Antibody mutations against a cyclin-like domain-containing protein

This site on a cyclin-like domain-containing protein from Bilateria posed a problem of mixed chemistry. Its helices and loops presented arginines and a lysine alongside acidic groups, aromatic rings and prolines, so a binder had to accommodate charged and nonpolar surfaces close together.

Target sequence: MEKKKPKLSWPCWYYDKADLKKTPSLADGVPAETEARYRREGPRFIFDMGTRLGLHHDTIATAIVFFHRFYMFHSFKLFPRHITATCCLFLAGKVEETPKKCKDLIKVARG

Starting antibody Fv: VH: EVQLVESGGGLVQPGGSLRLSCAASGFTISKYTMDWVRQAPGKGLEWVADVEEDDGKIIYNQRFKGRFTLSVDRSKNTLYLQMNSLRAEDTAVYYCARALRYDSALEYWGQGTLVTVSS VL: DIQMTQSPSSLSASVGDRVTITCKASQDIGYELAWYQQKPGKAPKLLIYSVSNLATGVPSRFSGSGSGTDFTLTISSLQPEDFATYYCQQLYSSPLTFGQGTKVEIK

The two are predicted to dock like this:
Amino acid sequence: MEKKKPKLSWPCWYYDKADLKKTPSLADGVPAETEARYRREGPRFIFDMGTRLGLHHDTIATAIVFFHRFYMFHSFKLFPRHITATCCLFLAGKVEETPKKCKDLIKVARG
Amino acid sequence: EVQLVESGGGLVQPGGSLRLSCAASGFTISKYTMDWVRQAPGKGLEWVADVEEDDGKIIYNQRFKGRFTLSVDRSKNTLYLQMNSLRAEDTAVYYCARALRYDSALEYWGQGTLVTVSS
Amino acid sequence: DIQMTQSPSSLSASVGDRVTITCKASQDIGYELAWYQQKPGKAPKLLIYSVSNLATGVPSRFSGSGSGTDFTLTISSLQPEDFATYYCQQLYSSPLTFGQGTKVEIK
Repeated sequence: MEKKKPKLSWPCWYYDKADLKKTPSLADGVPAETEARYRREGPRFIFDMGTRLGLHHDTIATAIVFFHRFYMFHSFKLFPRHITATCCLFLAGKVEETPKKCKDLIKVARG
Repeated sequence: EVQLVESGGGLVQPGGSLRLSCAASGFTISKYTMDWVRQAPGKGLEWVADVEEDDGKIIYNQRFKGRFTLSVDRSKNTLYLQMNSLRAEDTAVYYCARALRYDSALEYWGQGTLVTVSS
Repeated sequence: DIQMTQSPSSLSASVGDRVTITCKASQDIGYELAWYQQKPGKAPKLLIYSVSNLATGVPSRFSGSGSGTDFTLTISSLQPEDFATYYCQQLYSSPLTFGQGTKVEIK
């Protein structure tokens, strides 16, 4: 059994306010004000850590998007916010590091 | 060198009022969640209230709502606790504290100021 | 309100002993638990946050574990400066309640 799989599918890039009223955390019994606090703390952690690491603002923004999307499908009670934030920052760094490599791979595969 | 210095404690009669001050230095007070915590003589710790750094929202322990008011003066880098309608059971050392930047746990504490409420 | 119950309320121990203090929450608080040390006449000092993260400057003989409702603070080899009262605090939901304290005394 795999307990911490990455997201298998991504819905639309944007979530409306109705989606925020039906999160896995709320279903898991996390109080709404506690989830709101967590959704502020995670991005703050990502921003501060990304800035200290000298990462580009685009990479930091990508990590914050990853963080919010993750918690539309997973509960804060099961996945501690600081760990997820660190993983999101790492993943965003790998995405920014590899865009050229992805383009090169696609060109070779079609040639 | 983060420092928190509480002041304004003293002896007050039941029904009276006091305003406690917490002067912060070494950091900008509005960028951190700040708390008041009290401790009656010989007893444990009791959370009173906090003000969140993000939106300045103030959350009170329901036991004190209506009698205690927390405020921040950014120009003086100072946290206040206005205490009204004081009772003997409010006798305690009052601490101000600063939370960690990414957690609500209280990293820095002042040395406290004693409030004594007695007839 | 979430009630935090510490055990034991007091204990006597010798320098070098392994000391274990427990904290039980009245409901599931996830990982939102901190531990504080307080010496007489002094303000509390943060030891551990989020169950197991040592605060800056805290010796590695202190460790924390647990999740949900049951949490433990462990001092692996008690030192003379560790005789104090220890408090847990839940940070899951307001009011951010403390345990009643555990006094660690010299045997």

All structures and changes in binding described here were computed, and none was measured. Residues are numbered sequentially along each chain, without an antibody numbering scheme. Each mutation was made on the working design, meaning the best one up to that point.

1. Light-chain Y31G removed a CDR-L1 ring that rested against target Pro80. The design ranked about the same as the starting antibody, and the mutation was not kept. Glycine made no consistent contact, and heavy-chain Asp54 lost its salt bridge to target Arg40, while heavy-chain Tyr102 gained packing against target His82. The ring appeared dispensable in this background, perhaps because the interface adjusted elsewhere.

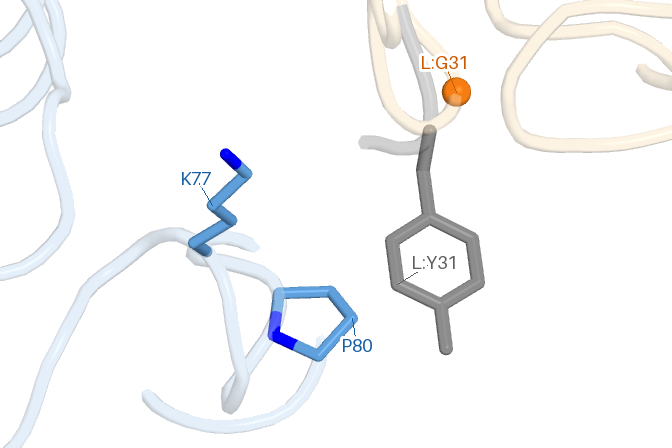
Light-chain Y31G is shown with the old side chain in gray, the new residue in orange, and target Lys77 and Pro80 in blue. Here and below, any dashes link polar atoms that lie close in one sampled model; a bond that most other predictions lack is treated as absent in the text.

2. Light-chain E32F replaced a CDR-L1 glutamate that formed a salt bridge with target Arg81 and both packed against and hydrogen-bonded to target Tyr38. Predicted affinity decreased sharply, so the glutamate stayed. The mutant complex could not be modelled reliably, leaving its contacts unknown. A likely cause was that phenylalanine could supply neither the negative charge nor the side-chain hydrogen bond.

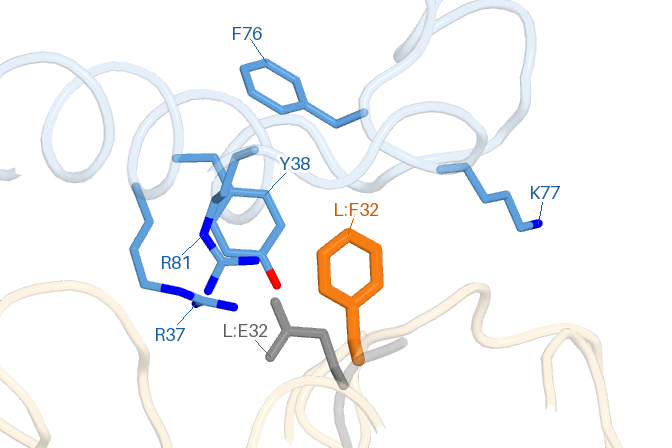
Light-chain E32F is shown with target Arg37, Tyr38 and Arg81.

3. Light-chain Y92F took the hydroxyl off a CDR-L3 tyrosine that lay against target Pro31 and Lys77 and made backbone hydrogen bonds to target Thr34 and Arg37. The modelled interaction got stronger, and this became the working design. Phenylalanine kept the packing and the bond to Thr34, lost the bond to Arg37, and also reached target Val30. Light-chain Glu32 gained a salt bridge to Arg37. Both the wider nonpolar contact and the new charge pair may have helped.

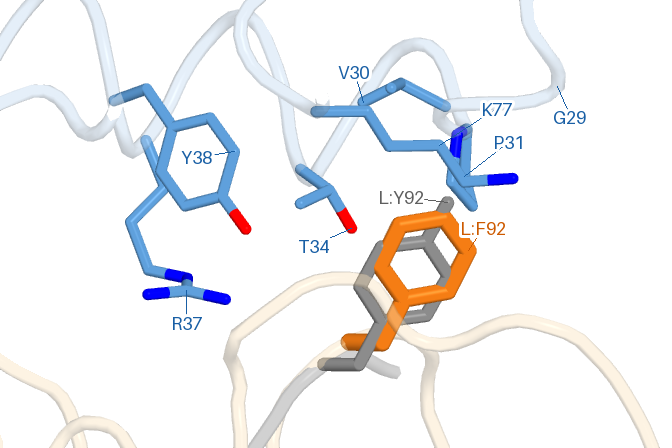
Light-chain Y92F is shown with target Val30, Pro31, Thr34, Arg37 and Lys77.

4. Light-chain S93Y enlarged a CDR-L3 serine that only grazed target Pro31 and Thr34. This design ranked worse and was set aside. The tyrosine packed against Pro31, and contacts formed elsewhere, including a hydrogen bond from light-chain Ser50 to target His82. However, heavy-chain Arg101 lost its salt bridge to target Asp48, suggesting that the added bulk shifted the interface at a net cost.

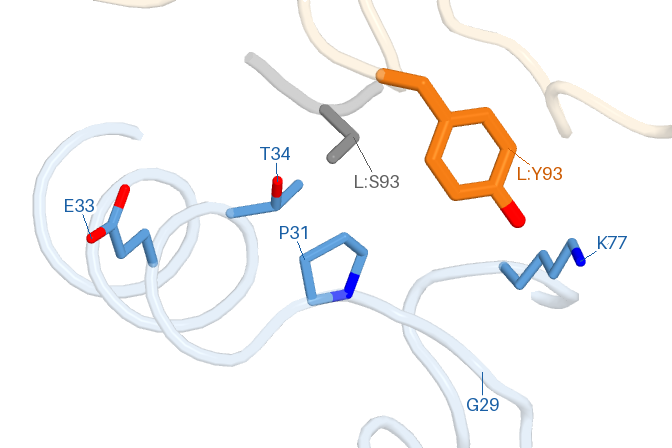
Light-chain S93Y is shown with target Pro31, Glu33 and Thr34.

5. Light-chain L91G removed the side chain of a CDR-L3 leucine whose contact with the target was a backbone hydrogen bond to Arg37. Predicted affinity increased, and L91G joined Y92F in the working design. Glycine preserved that bond, and heavy-chain Tyr102 gained a backbone hydrogen bond to target Arg81. Against this, heavy-chain Ser104 lost its hydrogen bond to Arg37, light-chain Asp28 lost its salt bridge to target Lys77, and light-chain Glu32 came close to the similarly charged target Glu41. Removing bulk may have let the loops settle better, although the contacts alone did not explain the gain.

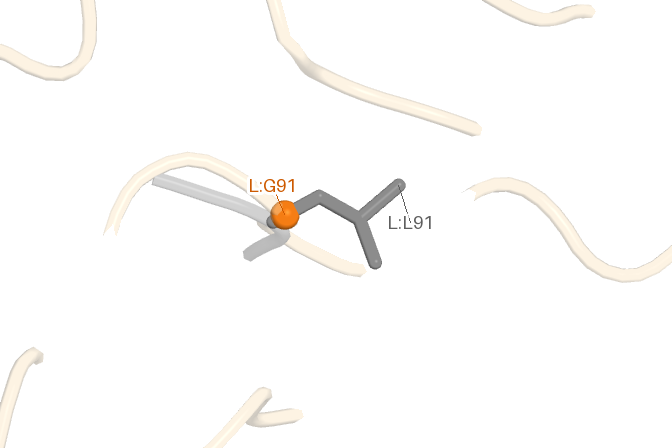
Light-chain L91G is shown with no target residue near enough to be drawn.

6. Heavy-chain R101F replaced a CDR-H3 arginine that paired with target Asp48 and lay against the positively charged target Arg44, with which it shared a backbone hydrogen bond. The ranking hardly moved, and arginine was retained. Phenylalanine kept the packing and backbone bond to Arg44. Relief of charge repulsion may have balanced the loss of the salt bridge and of hydrogen bonds from heavy-chain Tyr102 to target Asp48 and Arg81.

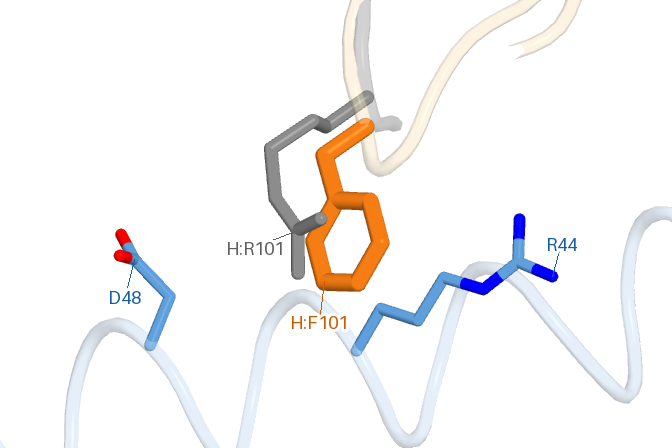
Heavy-chain R101F is shown with target Arg44 and Asp48.

7. Light-chain N53T altered a CDR-L2 asparagine in marginal contact with target His82. Predicted affinity was essentially unchanged, and the working design stood. Threonine made no persistent contact, and light-chain Tyr49 lost its packing against His82. This edge of the interface probably contributed little.

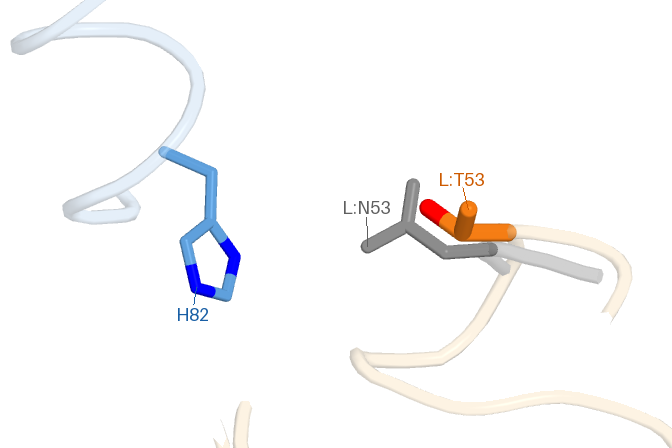
Light-chain N53T is shown with target His82.

8. Light-chain Y31Q changed the CDR-L1 tyrosine, which by now lay across target Lys77, Leu78 and Pro80. The modelled interaction got weaker, and the mutation was dropped. Glutamine only brushed Pro80, although light-chain Asp28 regained its salt bridge to Lys77. Glycine had been tolerated here when the ring touched only Pro80, so the tyrosine may have grown more valuable as its packing broadened.

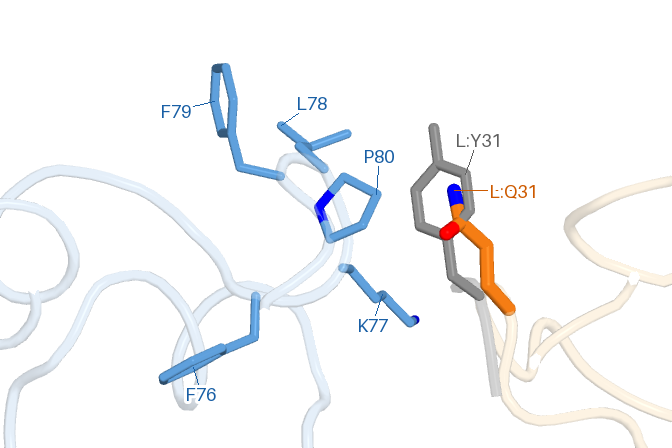
Light-chain Y31Q is shown with target Lys77, Leu78 and Pro80.

9. Heavy-chain Y102W enlarged a CDR-H3 residue that packed against target Arg44, Phe45 and Asp48, hydrogen-bonded to Asp48, and made backbone hydrogen bonds to target Arg81 and His82. The result ranked level with the working design and was not adopted. Tryptophan reproduced all these contacts, suggesting that the site had room for a larger ring but drew no benefit from it.

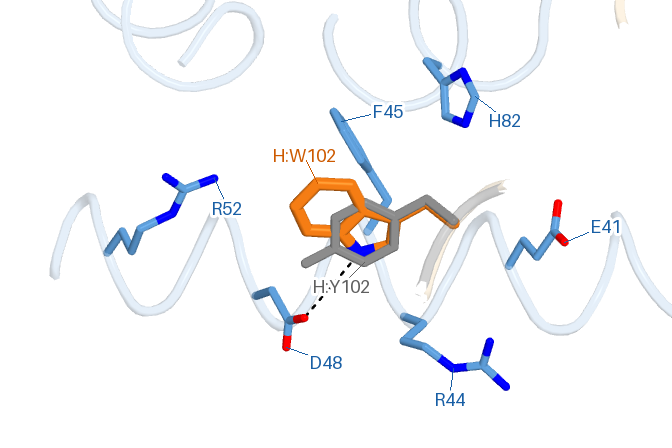
Heavy-chain Y102W is shown with target Arg44, Phe45, Asp48 and His82.

10. Heavy-chain D54K reversed the charge of a CDR-H2 aspartate that lay against target Arg40 in a salt bridge. There was little change in predicted affinity, and aspartate stayed. Lysine still packed against Arg40 despite their like charges. The original pair may have been worth little, as is common for salt bridges exposed to water.

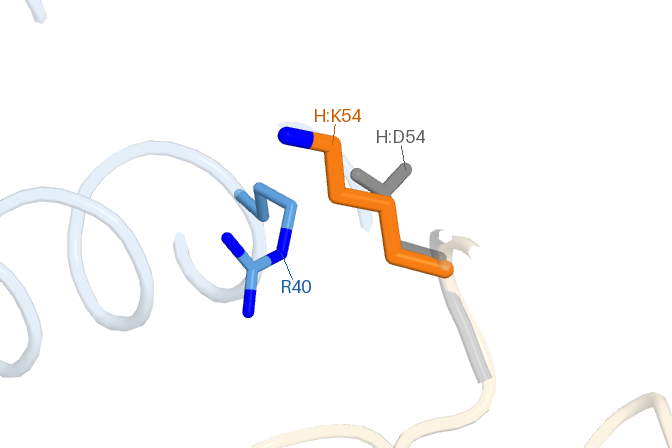
Heavy-chain D54K is shown with target Arg40.

11. Heavy-chain Y102F removed the hydroxyl from the CDR-H3 tyrosine that hydrogen-bonded to target Asp48 and lay against Arg44 and Phe45 of the same helix. The modelled interaction remained about as strong, and the mutation was not carried forward. Phenylalanine lost the bond to Asp48 but preserved the packing and backbone bonds, which implied that the hydroxyl added little.

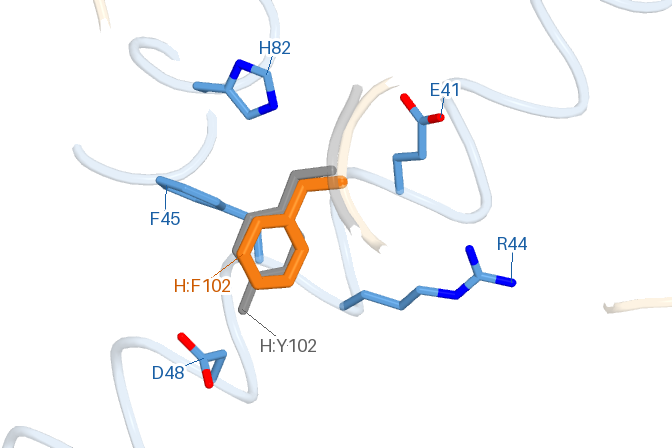
Heavy-chain Y102F is shown with target Arg44, Phe45 and Asp48.

12. Light-chain G30N added a side chain to a CDR-L1 glycine that lightly touched target Lys77. The design ranked far worse and was discarded. Asparagine packed against Lys77 and hydrogen-bonded to its backbone, but neighboring light-chain Tyr31 lost contact with target Lys77 and Leu78. Glycine probably allowed a loop shape or close approach that mattered more than the added bond.

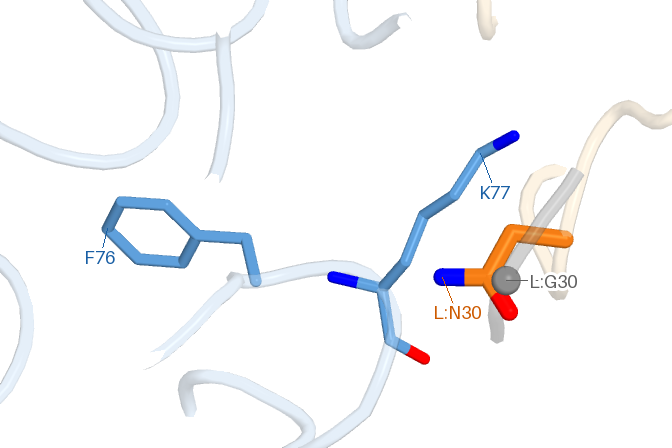
Light-chain G30N is shown with target Phe76 and Lys77.

13. Heavy-chain Y102M substituted a flexible side chain for the CDR-H3 ring lying on target Arg44, Phe45 and Asp48. Predicted affinity decreased, so tyrosine remained. Methionine packed against target Glu41, Phe45, Arg81 and His82, giving up Arg44, Asp48 and the backbone bond to His82. Heavy-chain Arg101 also lost its backbone bond to Arg44. Since tryptophan and phenylalanine had both been tolerated, an aromatic ring seemed to hold this loop in position.

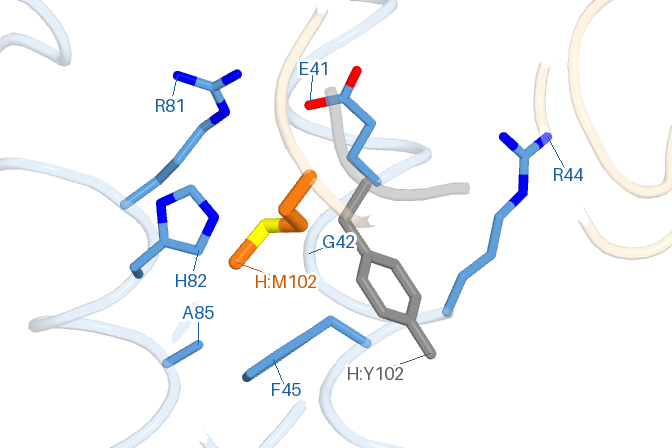
Heavy-chain Y102M is shown with target Glu41, Arg44, Phe45, Arg81 and His82.

14. Light-chain F92Q put a polar amide in place of the CDR-L3 ring touching target Val30, Pro31 and Lys77. The modelled interaction weakened, and phenylalanine was kept. Glutamine held on to Pro31 and the backbone bond to target Thr34 but no longer packed against Val30 or Lys77. Together with the earlier tyrosine comparison, this suggested a preference for a broad nonpolar side chain.

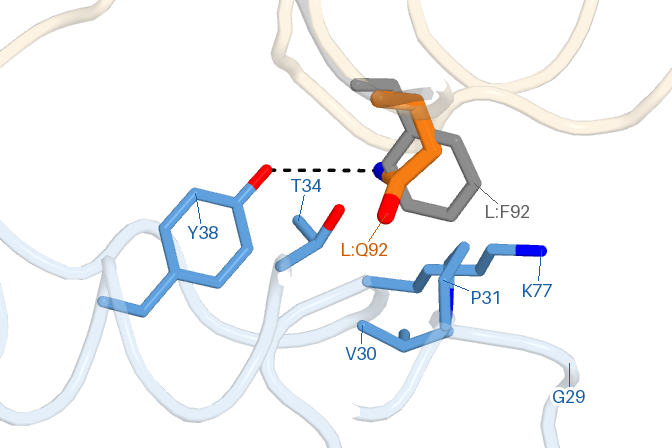
Light-chain F92Q is shown with target Val30, Pro31, Thr34 and Lys77.

15. Heavy-chain S104R lengthened a CDR-H3 serine that skimmed target Arg37 and Glu41. The design ranked neither better nor worse and was not taken further. Arginine packed against Arg37, and light-chain Phe92 gained contact with target Thr34. Any benefit may have been offset by adding positive charge to an arginine-rich region.

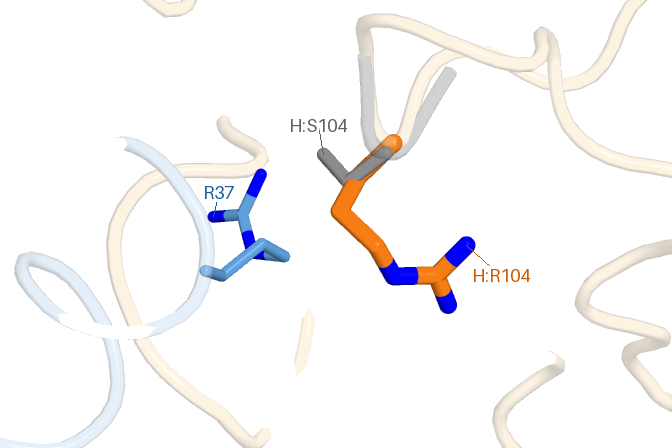
Heavy-chain S104R is shown with target Arg37.

16. Light-chain D28W placed a bulky ring where a CDR-L1 aspartate rested against target Lys77. A large decrease in predicted affinity followed, and the mutation was rejected. Tryptophan still touched Lys77, but light-chain Tyr31 lost its packing across target Lys77, Leu78 and Pro80. As with G30N, a larger residue appeared to disturb the fit of the surrounding loop.

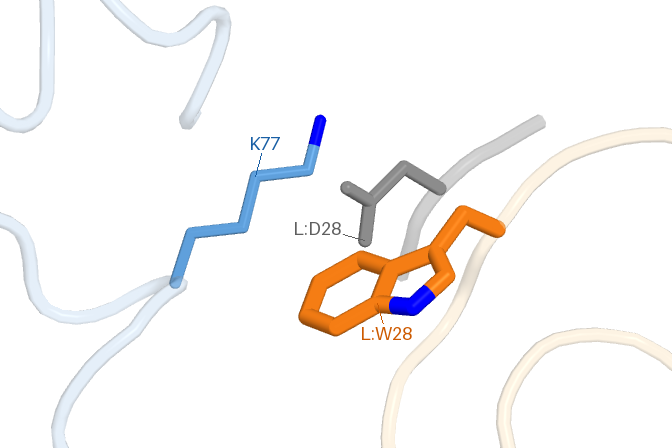
Light-chain D28W is shown with target Lys77.

17. Heavy-chain D54E extended the CDR-H2 aspartate paired with target Arg40 by a methylene group. Predicted affinity held steady, leaving the working design unchanged. Glutamate made no lasting contact with the target, which again suggested that this salt bridge was dispensable.

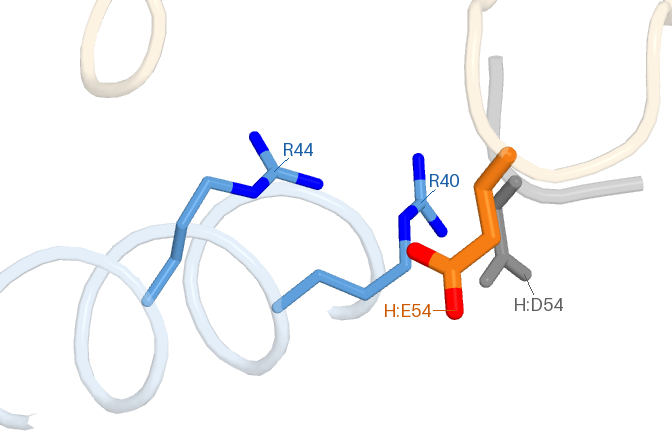
Heavy-chain D54E is shown with target Arg40 and Arg44.

The best design overall carried light-chain L91G+Y92F. It ranked far better than the starting antibody, and its interface was predicted with confidence.

Final sequence: VH: EVQLVESGGGLVQPGGSLRLSCAASGFTISKYTMDWVRQAPGKGLEWVADVEEDDGKIIYNQRFKGRFTLSVDRSKNTLYLQMNSLRAEDTAVYYCARALRYDSALEYWGQGTLVTVSS VL: DIQMTQSPSSLSASVGDRVTITCKASQDIGYELAWYQQKPGKAPKLLIYSVSNLATGVPSRFSGSGSGTDFTLTISSLQPEDFATYYCQQGFSSPLTFGQGTKVEIK

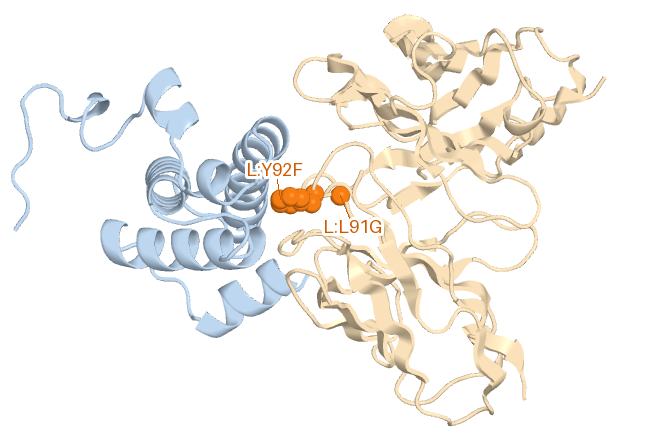
The whole final complex is shown with the target in pale blue, the binder in pale orange, and light-chain L91G+Y92F as orange spheres.

The predictions favored a binder that combined aromatic packing with a well-placed acid. On the light chain, this meant glutamate at 32 to meet target Arg37, Tyr38 and Arg81, phenylalanine at 92 against target Val30, Pro31 and Lys77, and glycine at 91. In that background, tyrosine was preferred to glutamine at light-chain 31, across target Lys77, Leu78 and Pro80. Heavy-chain 102 called for an aromatic ring against target Arg44, Phe45 and Asp48, with tyrosine, phenylalanine and tryptophan serving about equally.

Charge pairs varied in predicted value, and those at heavy-chain 54 and 101 could be given up with little effect. Heavy-chain Glu52, Glu53 and Asp103 paired with target Arg40, Arg44 and Arg81, respectively, but their importance was not tested. The changes to avoid, according to the predictions, were chiefly replacing the light-chain acid at 32 with a nonpolar ring and adding bulk at light-chain 28 or 30. A large ring at light-chain 93, or loss of the ring at light-chain 92 or heavy-chain 102, was also disfavored.